Interviewer: The target is a DUF5133 domain-containing protein from Streptomyces, possibly just one domain of it, and the binder is a nanobody, numbered sequentially along its chain.

Target: MLLPDRNTVERLLRHYRTQEQSVLDGPCDLSVRRRFEDTAYTLCVLMGVRSTAEALVAAERYVATRASL

Starting design: QVQLVESGGGLVQAGGSLKVSCAASGRTISNYTLAWFRQAPGKEREFVSGIRPGGSTLYADSVKGRFTISRDNTKNTVSLQMDSLKPEDTAVYYCAALKVDYDDDDVEIVTLYWGQGTQVTVSS

Backbone model:
């Protein structure tokens, strides 16, 4: 299985955390909630995992792993 | 804008096979990652399979070895061949197309297009 681009995954994780905070901070329109859900589903596609919860864990680990060379 | 329309869903007995297809219109999707998701009643939508522009494939563990994703860029379609079907595979199957772009300010834009879904029912 080919590995996804680490920078893309890292940026998506940052977008997810920002969008999550916006949803949690109060009422938001449907488009904001839709973008939040779609960011999570995008991570599912990139990480090749079934659920959004698994995708976040996989993406966090992937971004945190660095080759020290 | 991309519009995605799934077809090929239906009723099949356990152990059987079924092929679902997704036709895109509005734009060529050859440079998109294409995917199938599914959602059973009362459950969250889940990733099933994906295929990148270069042809590399991804499968959720629960379908690996039974499902085969393919794309046909000349017909602007993605298909999912489903073999050895189980009642647990019963769901609405959604086609998805993923593009990652940047706007004029170098802000990343992620666009995920969805089809309307096609019902797959696997009877015991």
């Amino acid at each position: 299985m080919l590995l996804p681009d680490r920078n893309t995954v890292e940026r998506l994780l940052r977008h997810y955390r920002t969008q999550e905070q916006s949803v949690l901070d109060g009422p938001c329109d449907l488009s904001v909630r839709r973008r939040f859900e779609d960011t999570a589903y995008t991570l599912c596609v990139l990480m090749g995992v079934r659920s959004t919860a698994e995708a976040l864990v996989a993406a966090e680990r992937y971004v945190a792993t660095r080759a020290s060379l | 804008q991309v519009q995605l329309v799934e077809s090929g869903g239906g009723l099949v007995q356990a152990g059987g096979s079924l092929k679902v297809s997704c036709a895109a219109s509005g734009r060529t999707i050859s440079n998109y990652t294409l995917a199938w998701f599914r959602q059973a009643p009362g459950k969250e939508r889940e990733f099933v399979s994906g295929i990148r522009p270069g042809g590399s494939t991804l499968y959720a563990d629960s379908v690996k070895g039974r499902f085969t994703i393919s794309r046909d860029n000349t017909k602007n379609t993605v298909s999912l061949q489903m073999d050895s079907l189980k009642p647990e595979d019963t769901a609405v199957y959604y086609c998805a197309a993923l593009k990652v772009d940047y706007d004029d300010d170098d802000v990343e834009i992620v666009t995920l297009y969805w089809g309307q879904g096609t019902q797959v029912t696997v009877s015991s």

How does the binder sit?

Designer: Its framework residues F37, R45, F47 and W114 cover a helical patch around the target's Y41, C44 and V45. Binder F47 also makes a backbone hydrogen bond with the target's R50, which forms a salt bridge with binder E46. CDR2 meets the target's L2 and G48, while CDR3 reaches its R11, L12, H15, D38 and T42. Every structure and outcome here comes from computer prediction rather than an assay.

Interviewer: Tell me what L58F/L112F does to affinity.

Designer: It lowers predicted affinity. In the parent, meaning the best design so far, CDR2's L58 rests on the target's G48 and CDR3's L112 on its D38. The candidate cannot be placed reliably, so crowding by the larger rings is only a guess.

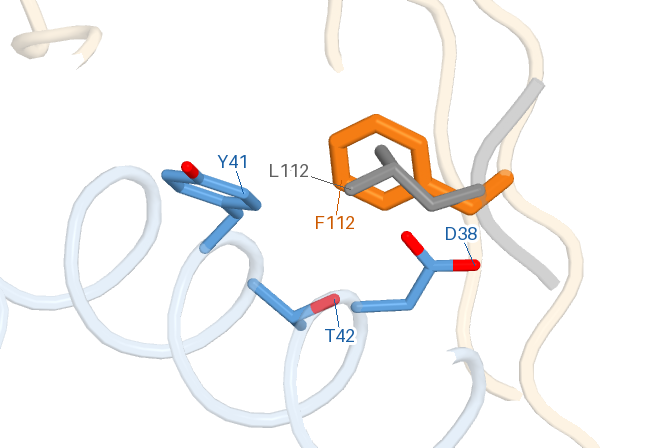
L112F beside target D38, Y41 and T42, with the old side chain gray, the new one orange and target residues blue. Throughout, dashed lines are the polar contacts of just the one model drawn; the text follows the consensus of the predictions, so the two can differ.

Interviewer: Should I expect Y59K/L98G to boost binding?

Designer: No, expect a steep decline. Y59 in CDR2 only grazes the target's G48, but L98 in CDR3 packs against its T42. Glycine removes that side chain and may loosen the loop, though without a dependable pose I cannot assign blame.

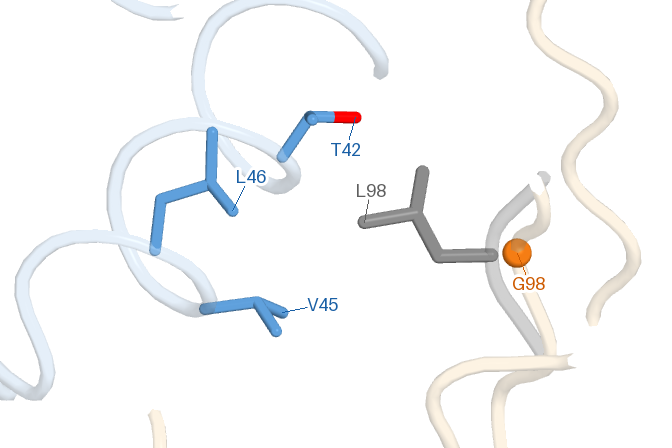
L98G laid onto the parent's pose, near target T42, V45 and L46.

Interviewer: Does A35I strengthen the binder's hold?

Designer: No, modelled binding gets much weaker. A35 in CDR1 touches the target's V45 with just a methyl group. No trustworthy pose emerges with isoleucine, which suggests there is little room for a branched side chain.

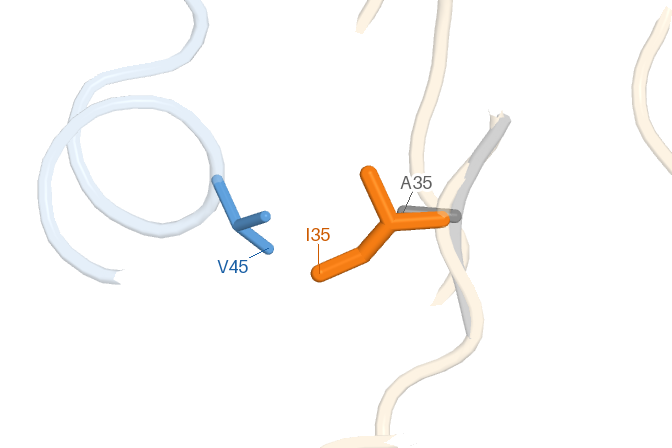
A35I laid onto the parent's pose, beside target V45.

Interviewer: So if I introduce D106Y/E108P, does binding go down?

Designer: No, it is predicted to go up, and this becomes the parent. In CDR3, D106 has no stable contact, whereas Y106 lies against the target's R11. P108 keeps the glutamate's contacts with the target's R11 and H15 and adds L12, which binder V100 now touches too. Extra nonpolar contact plausibly outweighs losing binder W114's hydrogen bond to the target's D38, but the substitutions share the credit.

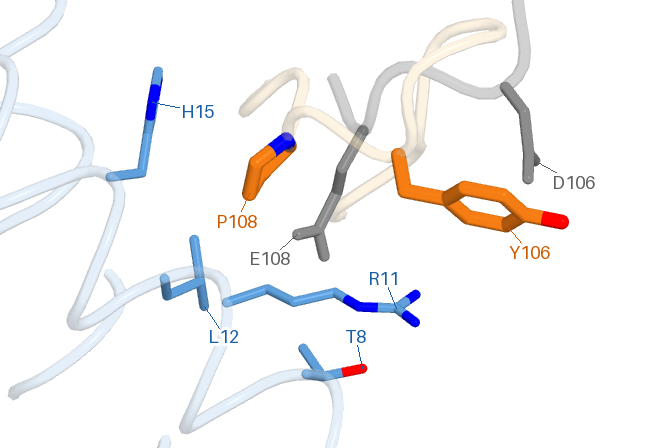
E108P and D106Y with target T8, R11, L12 and H15.

Interviewer: What does A35G/S56P/Y59E do to affinity?

Designer: The prediction is a drop. G35 gives up the target's V45, P56 in CDR2 gives up its L2, and E59 merely brushes G48, as the tyrosine does. Binder R52 gains a hydrogen bond to the backbone of the target's L3, apparently too little compensation.

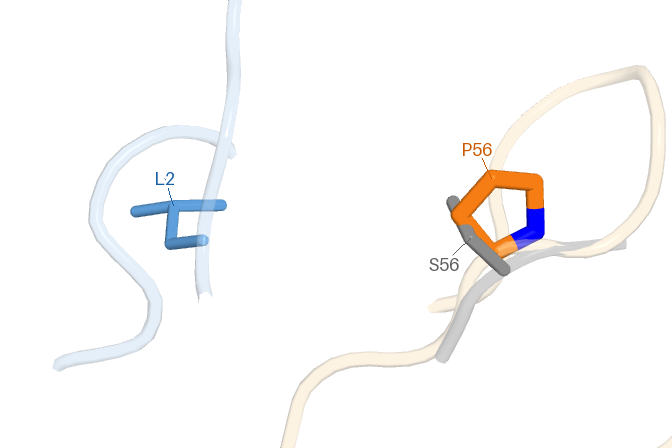
S56P beside target L2.

Interviewer: Should I expect a boost from V110Y?

Designer: No, a decline is likely. V110 in CDR3 sits on the target's D38, while the tyrosine lies against its T8, L12 and T42. Binder V100 loses L12, and binder Y102 loses a hydrogen bond to T8. In this loop, the ring seems to displace its neighbours.

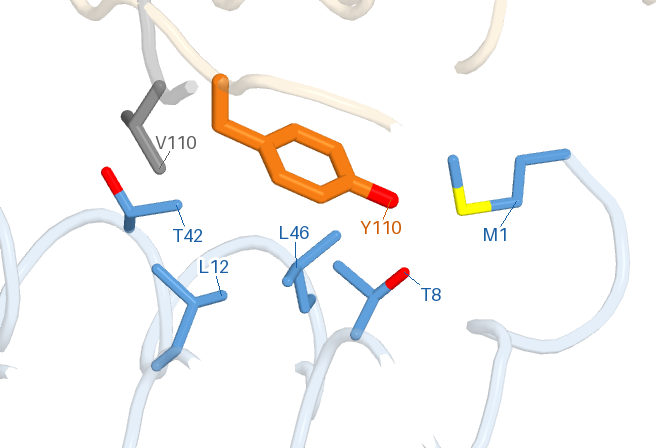
V110Y, with the old binder laid onto the new pose, among target M1, T8, L12, T42 and L46.

Interviewer: Does Y59V/L98F/Y106D tighten the hold?

Designer: No, computed binding weakens. V59 still only skims the target's G48, F98 adds its T42 to the leucine's V45 contact, and D106 forms a salt bridge with its R11. Binder L112 loses the target's Y41, but otherwise the contacts look favorable and don't explain the decline.

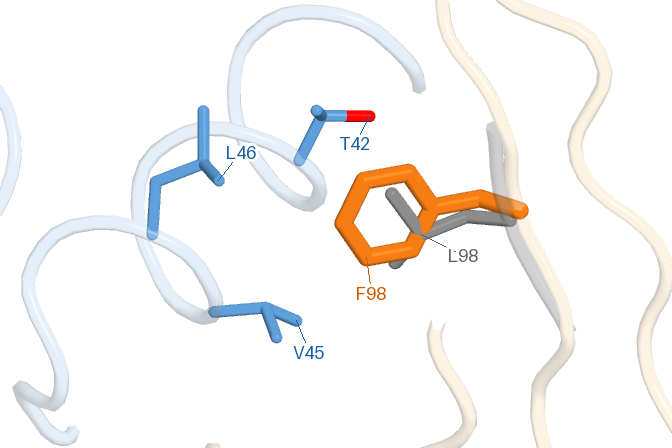
L98F near target T42, V45 and L46.

Interviewer: If I introduce V107D, does binding go down?

Designer: No, it holds about steady in the prediction, and the parent stays. Valine and aspartate at this CDR3 position both just graze the target's H15. Binder Y106 gains a backbone hydrogen bond to the target's R11, while binder A35 slips off its V45.

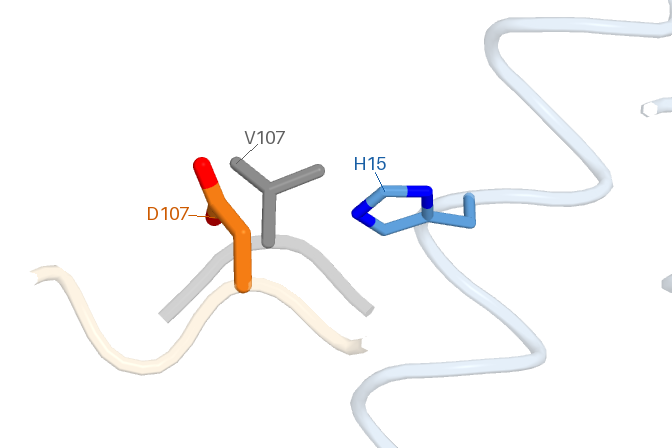
V107D beside target H15.

Interviewer: Tell me what V100I/P108I/V110Y does to affinity.

Designer: It raises predicted affinity, and all three carry forward. I100 trades the target's L12 for T8 and L46, and I108 adds T8 to the proline's R11, L12 and H15. Y110 leaves the target's D38 to pack against L12, H15, R35 and T39, with hydrogen bonds to Q19 and T39 and a backbone one to R35. Binder W114 regains its bond to D38. Since V110Y alone is unfavorable, I infer that the new neighbours let the ring settle where both its surface and its hydroxyl are useful.

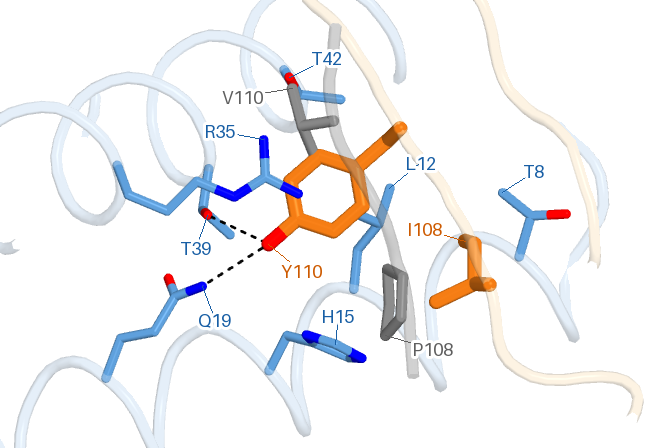
V110Y and P108I among target T8, L12, H15, Q19, R35, T39 and T42.

Interviewer: Should I expect V107D to boost binding in this parent?

Designer: Yes, a boost is likely, and it joins the parent. V107 has no lasting contact here, whereas D107 hydrogen bonds to the target's H15. The same substitution makes no difference earlier, so the remodelled loop presumably brings the carboxylate within reach of the histidine.

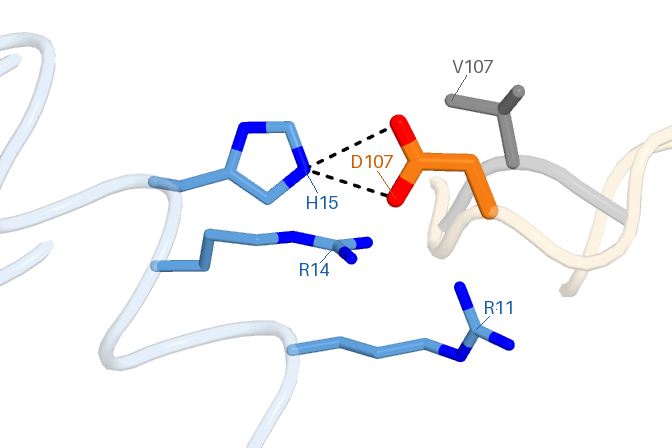
V107D near target R11, R14 and H15.

Interviewer: Does I108Q strengthen the hold?

Designer: No, predicted binding is far weaker. I108 covers the target's R11, L12 and H15, while glutamine abandons them to touch and hydrogen bond with T8. Binder I100 and Y102 lose their own T8 contacts. One polar bond seems a poor exchange for that packing.

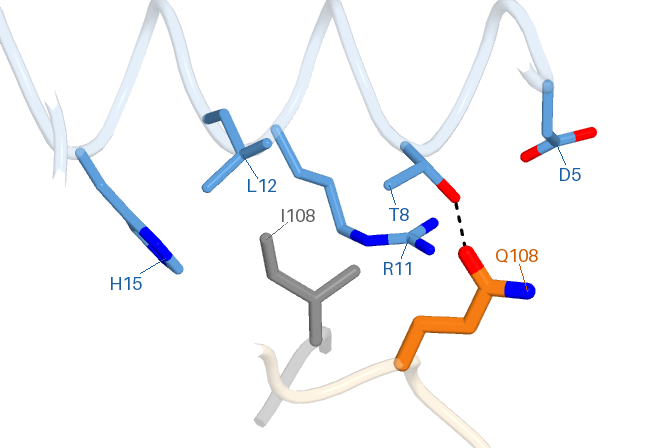
I108Q among target D5, T8, R11, L12 and H15.

Interviewer: So if I introduce L112F, does binding go down?

Designer: Yes, it drops sharply in the model. Phenylalanine keeps the leucine's contacts with the target's D38 and Y41 and adds T42, but binder Y110 comes off the target's H15. The extra bulk may nudge the loop out of its fit.

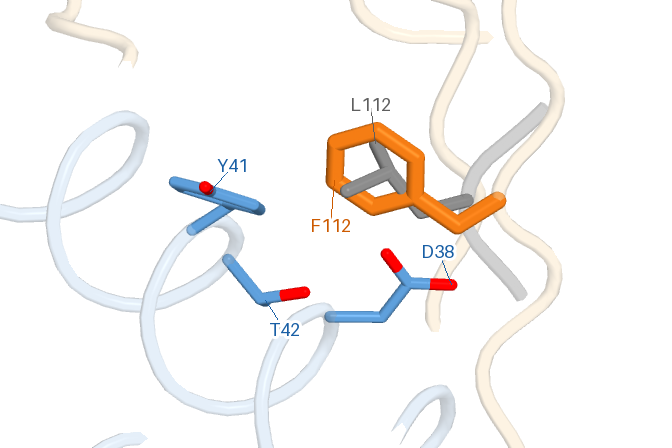
L112F beside target D38, Y41 and T42.

Interviewer: What does S56R/D107V do to affinity?

Designer: It lowers predicted affinity greatly. R56 keeps the serine's contact with the target's L2 and adds a hydrogen bond to that residue's backbone, and binder R52 gains contacts too. However, V107 cannot hydrogen bond to the target's H15, and binder Y110 loses its Q19 and R35. The CDR3 losses appear to outweigh the CDR2 gains.

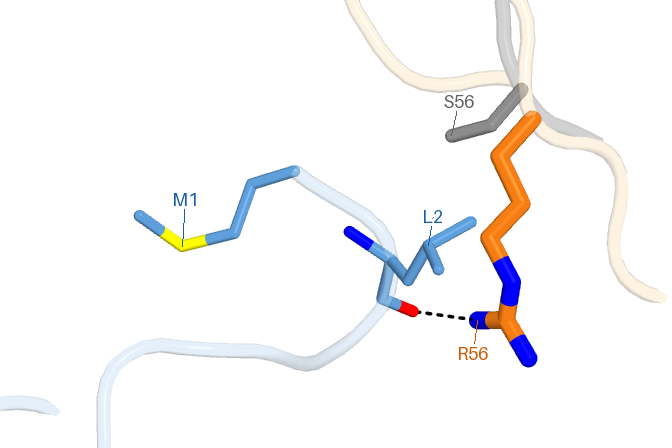
S56R beside target M1 and L2.

Interviewer: Should I expect L98F/Y106D/L112Y to help?

Designer: No, expect a large decline. F98 touches the target's T42 and V45 just as leucine does, and D106 adds a salt bridge to its R11. Y112 keeps the target's D38 but swaps Y41 for T42, and binder Y110 again loses H15. That echoes L112F, so a ring at 112 is a suspect, though it isn't isolated here.

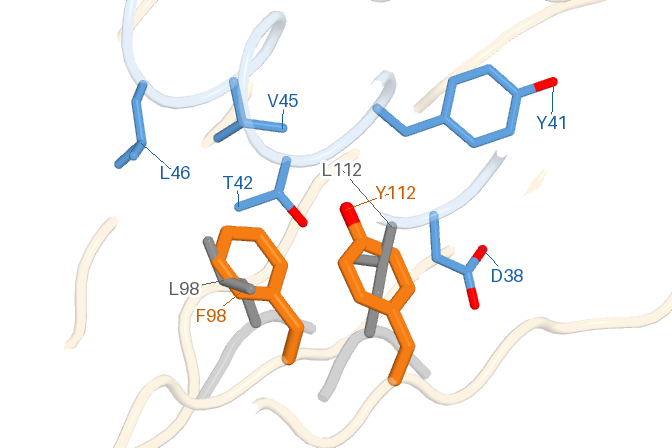
L112Y and L98F with target D38, Y41, T42, V45 and L46.

Interviewer: Does L58V/L98T/Y102Q strengthen binding?

Designer: No, it is computed to weaken. V58 keeps the target's G48 and adds M1, but T98 loses its T42 and V45, and Q102 lacks the tyrosine's hydrogen bond to T8. Binder Y106 and D107 also lose their hydrogen bonds, suggesting that CDR3's contacts support one another.

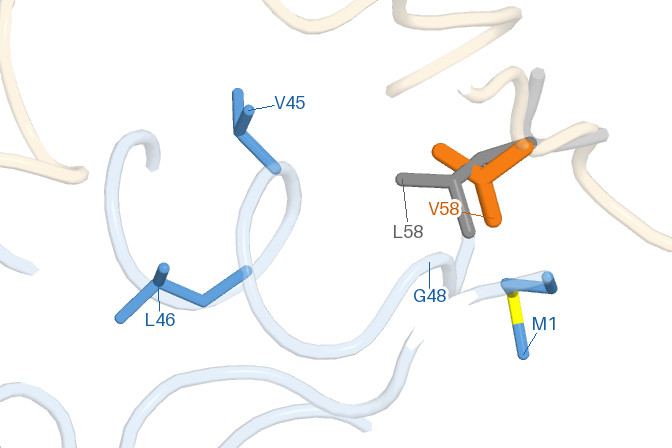
L58V near target M1, V45, L46 and G48.

Interviewer: If I introduce Y102F/Y110E, does binding go down?

Designer: Yes, the predicted drop is large. Without a hydroxyl, F102 loses the bond to the target's T8 and leans on R11. E110 retains only the target's T39, giving up L12, H15, Q19 and R35, and binder D107 loses its bond to H15. Glutamate can accept a hydrogen bond but probably cannot replace the ring's broad surface.

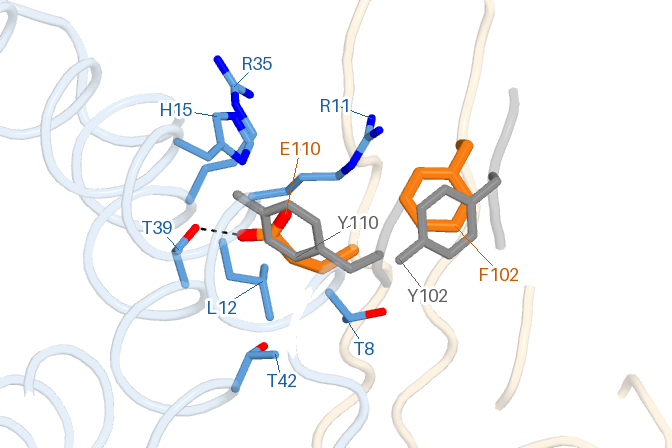
Y110E and Y102F among target T8, R11, L12, H15, R35, T39 and T42.

Interviewer: Tell me what Y106I/D107H does to affinity.

Designer: It cuts modelled affinity severely. The parent's Y106 makes a backbone hydrogen bond to the target's R11, and D107 bonds to its H15. Both replacements merely brush R11, and binder Y110 loses its bond to the target's Q19. Histidine also lacks the negative charge that likely suits this arginine-rich helix.

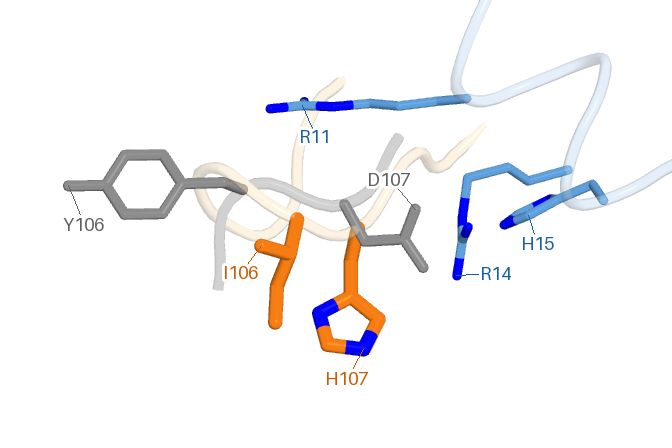
D107H and Y106I near target R11, R14 and H15.

Interviewer: Should I expect Y102F/I108Y/Y110E to boost binding?

Designer: No, a steep fall is predicted. F102 loses the target's T8, Y108 keeps R11 but not L12 or H15, and E110 is left with only a hydrogen bond to T39. Neither 108 nor 110 now covers the target's L12, which plausibly matters.

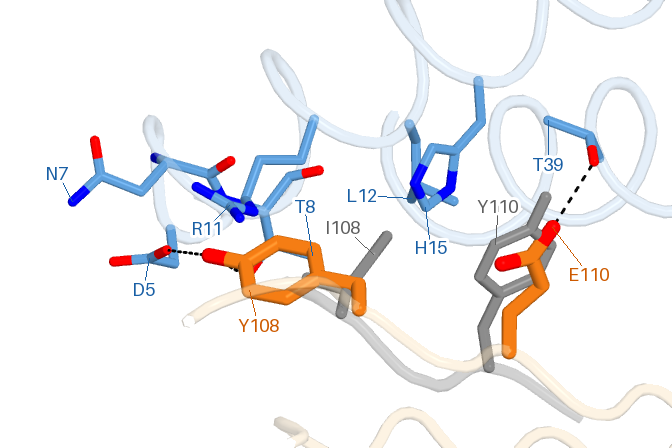
Y110E and I108Y among target D5, N7, T8, R11, L12, H15 and T39.

Interviewer: Does A35F/D107R strengthen the hold?

Designer: No, computed binding is much weaker. In the parent, A35 lies just within reach of the target's V45, and D107 bonds to its H15. The candidate has no reliable pose. Crowding at 35 would fit the A35I result, and arginine at 107 could be repelled by the target's R11 and R14, but both are inferences.

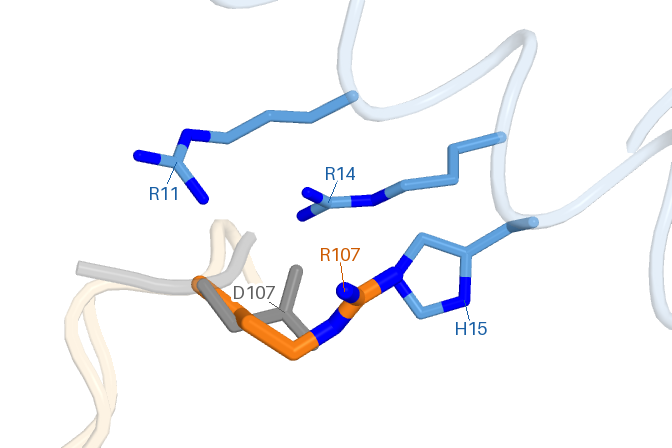
D107R laid onto the parent's pose, near target R11, R14 and H15.

Interviewer: Which design comes out best overall?

Designer: The one carrying V100I/D106Y/V107D/E108I/Y110, that tyrosine coming from V110Y. All its changes lie in CDR3, and it has a confidently modelled interface and far better predicted binding than the start.

Final design: QVQLVESGGGLVQAGGSLKVSCAASGRTISNYTLAWFRQAPGKEREFVSGIRPGGSTLYADSVKGRFTISRDNTKNTVSLQMDSLKPEDTAVYYCAALKIDYDDDYDIIYTLYWGQGTQVTVSS

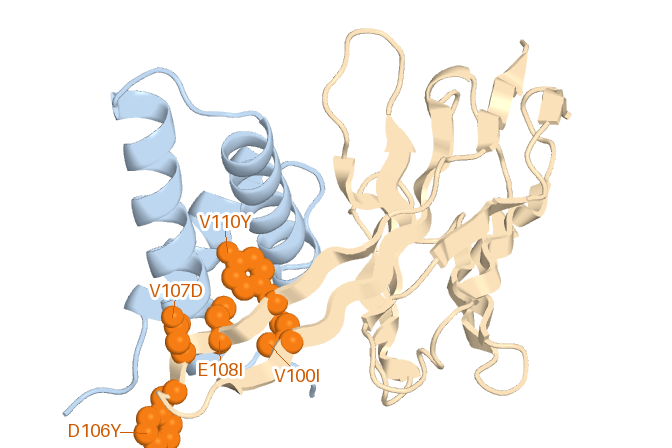
The whole final complex, with the target pale blue, the binder pale orange and side chains that differ from the start as orange spheres.

Interviewer: What does this target want from a binder?

Designer: The predictions favor keeping the framework's aromatic F37, F47 and W114 over the target's Y41, C44 and V45, with binder E46 paired to its R50. In CDR3 they favor aliphatic side chains: leucines at 98 and 112, and isoleucines at 100 and 108, the latter covering the target's R11, L12 and H15. They also favor tyrosine at 102 bonding to the target's T8, tyrosine at 106 beside its R11, aspartate at 107 bonding to its H15, and tyrosine at 110 spanning the two helices. Those last two pay off only in the remodelled loop.

They disfavor more bulk at binder positions 35 and 112 and glutamine at 108. Candidates that shrink 98, drop the hydroxyl at 102 or put glutamate at 110 also fare worse, though always alongside other substitutions. Above all, avoid adding a contact at the cost of the CDR3 packing around the target's L12 and H15.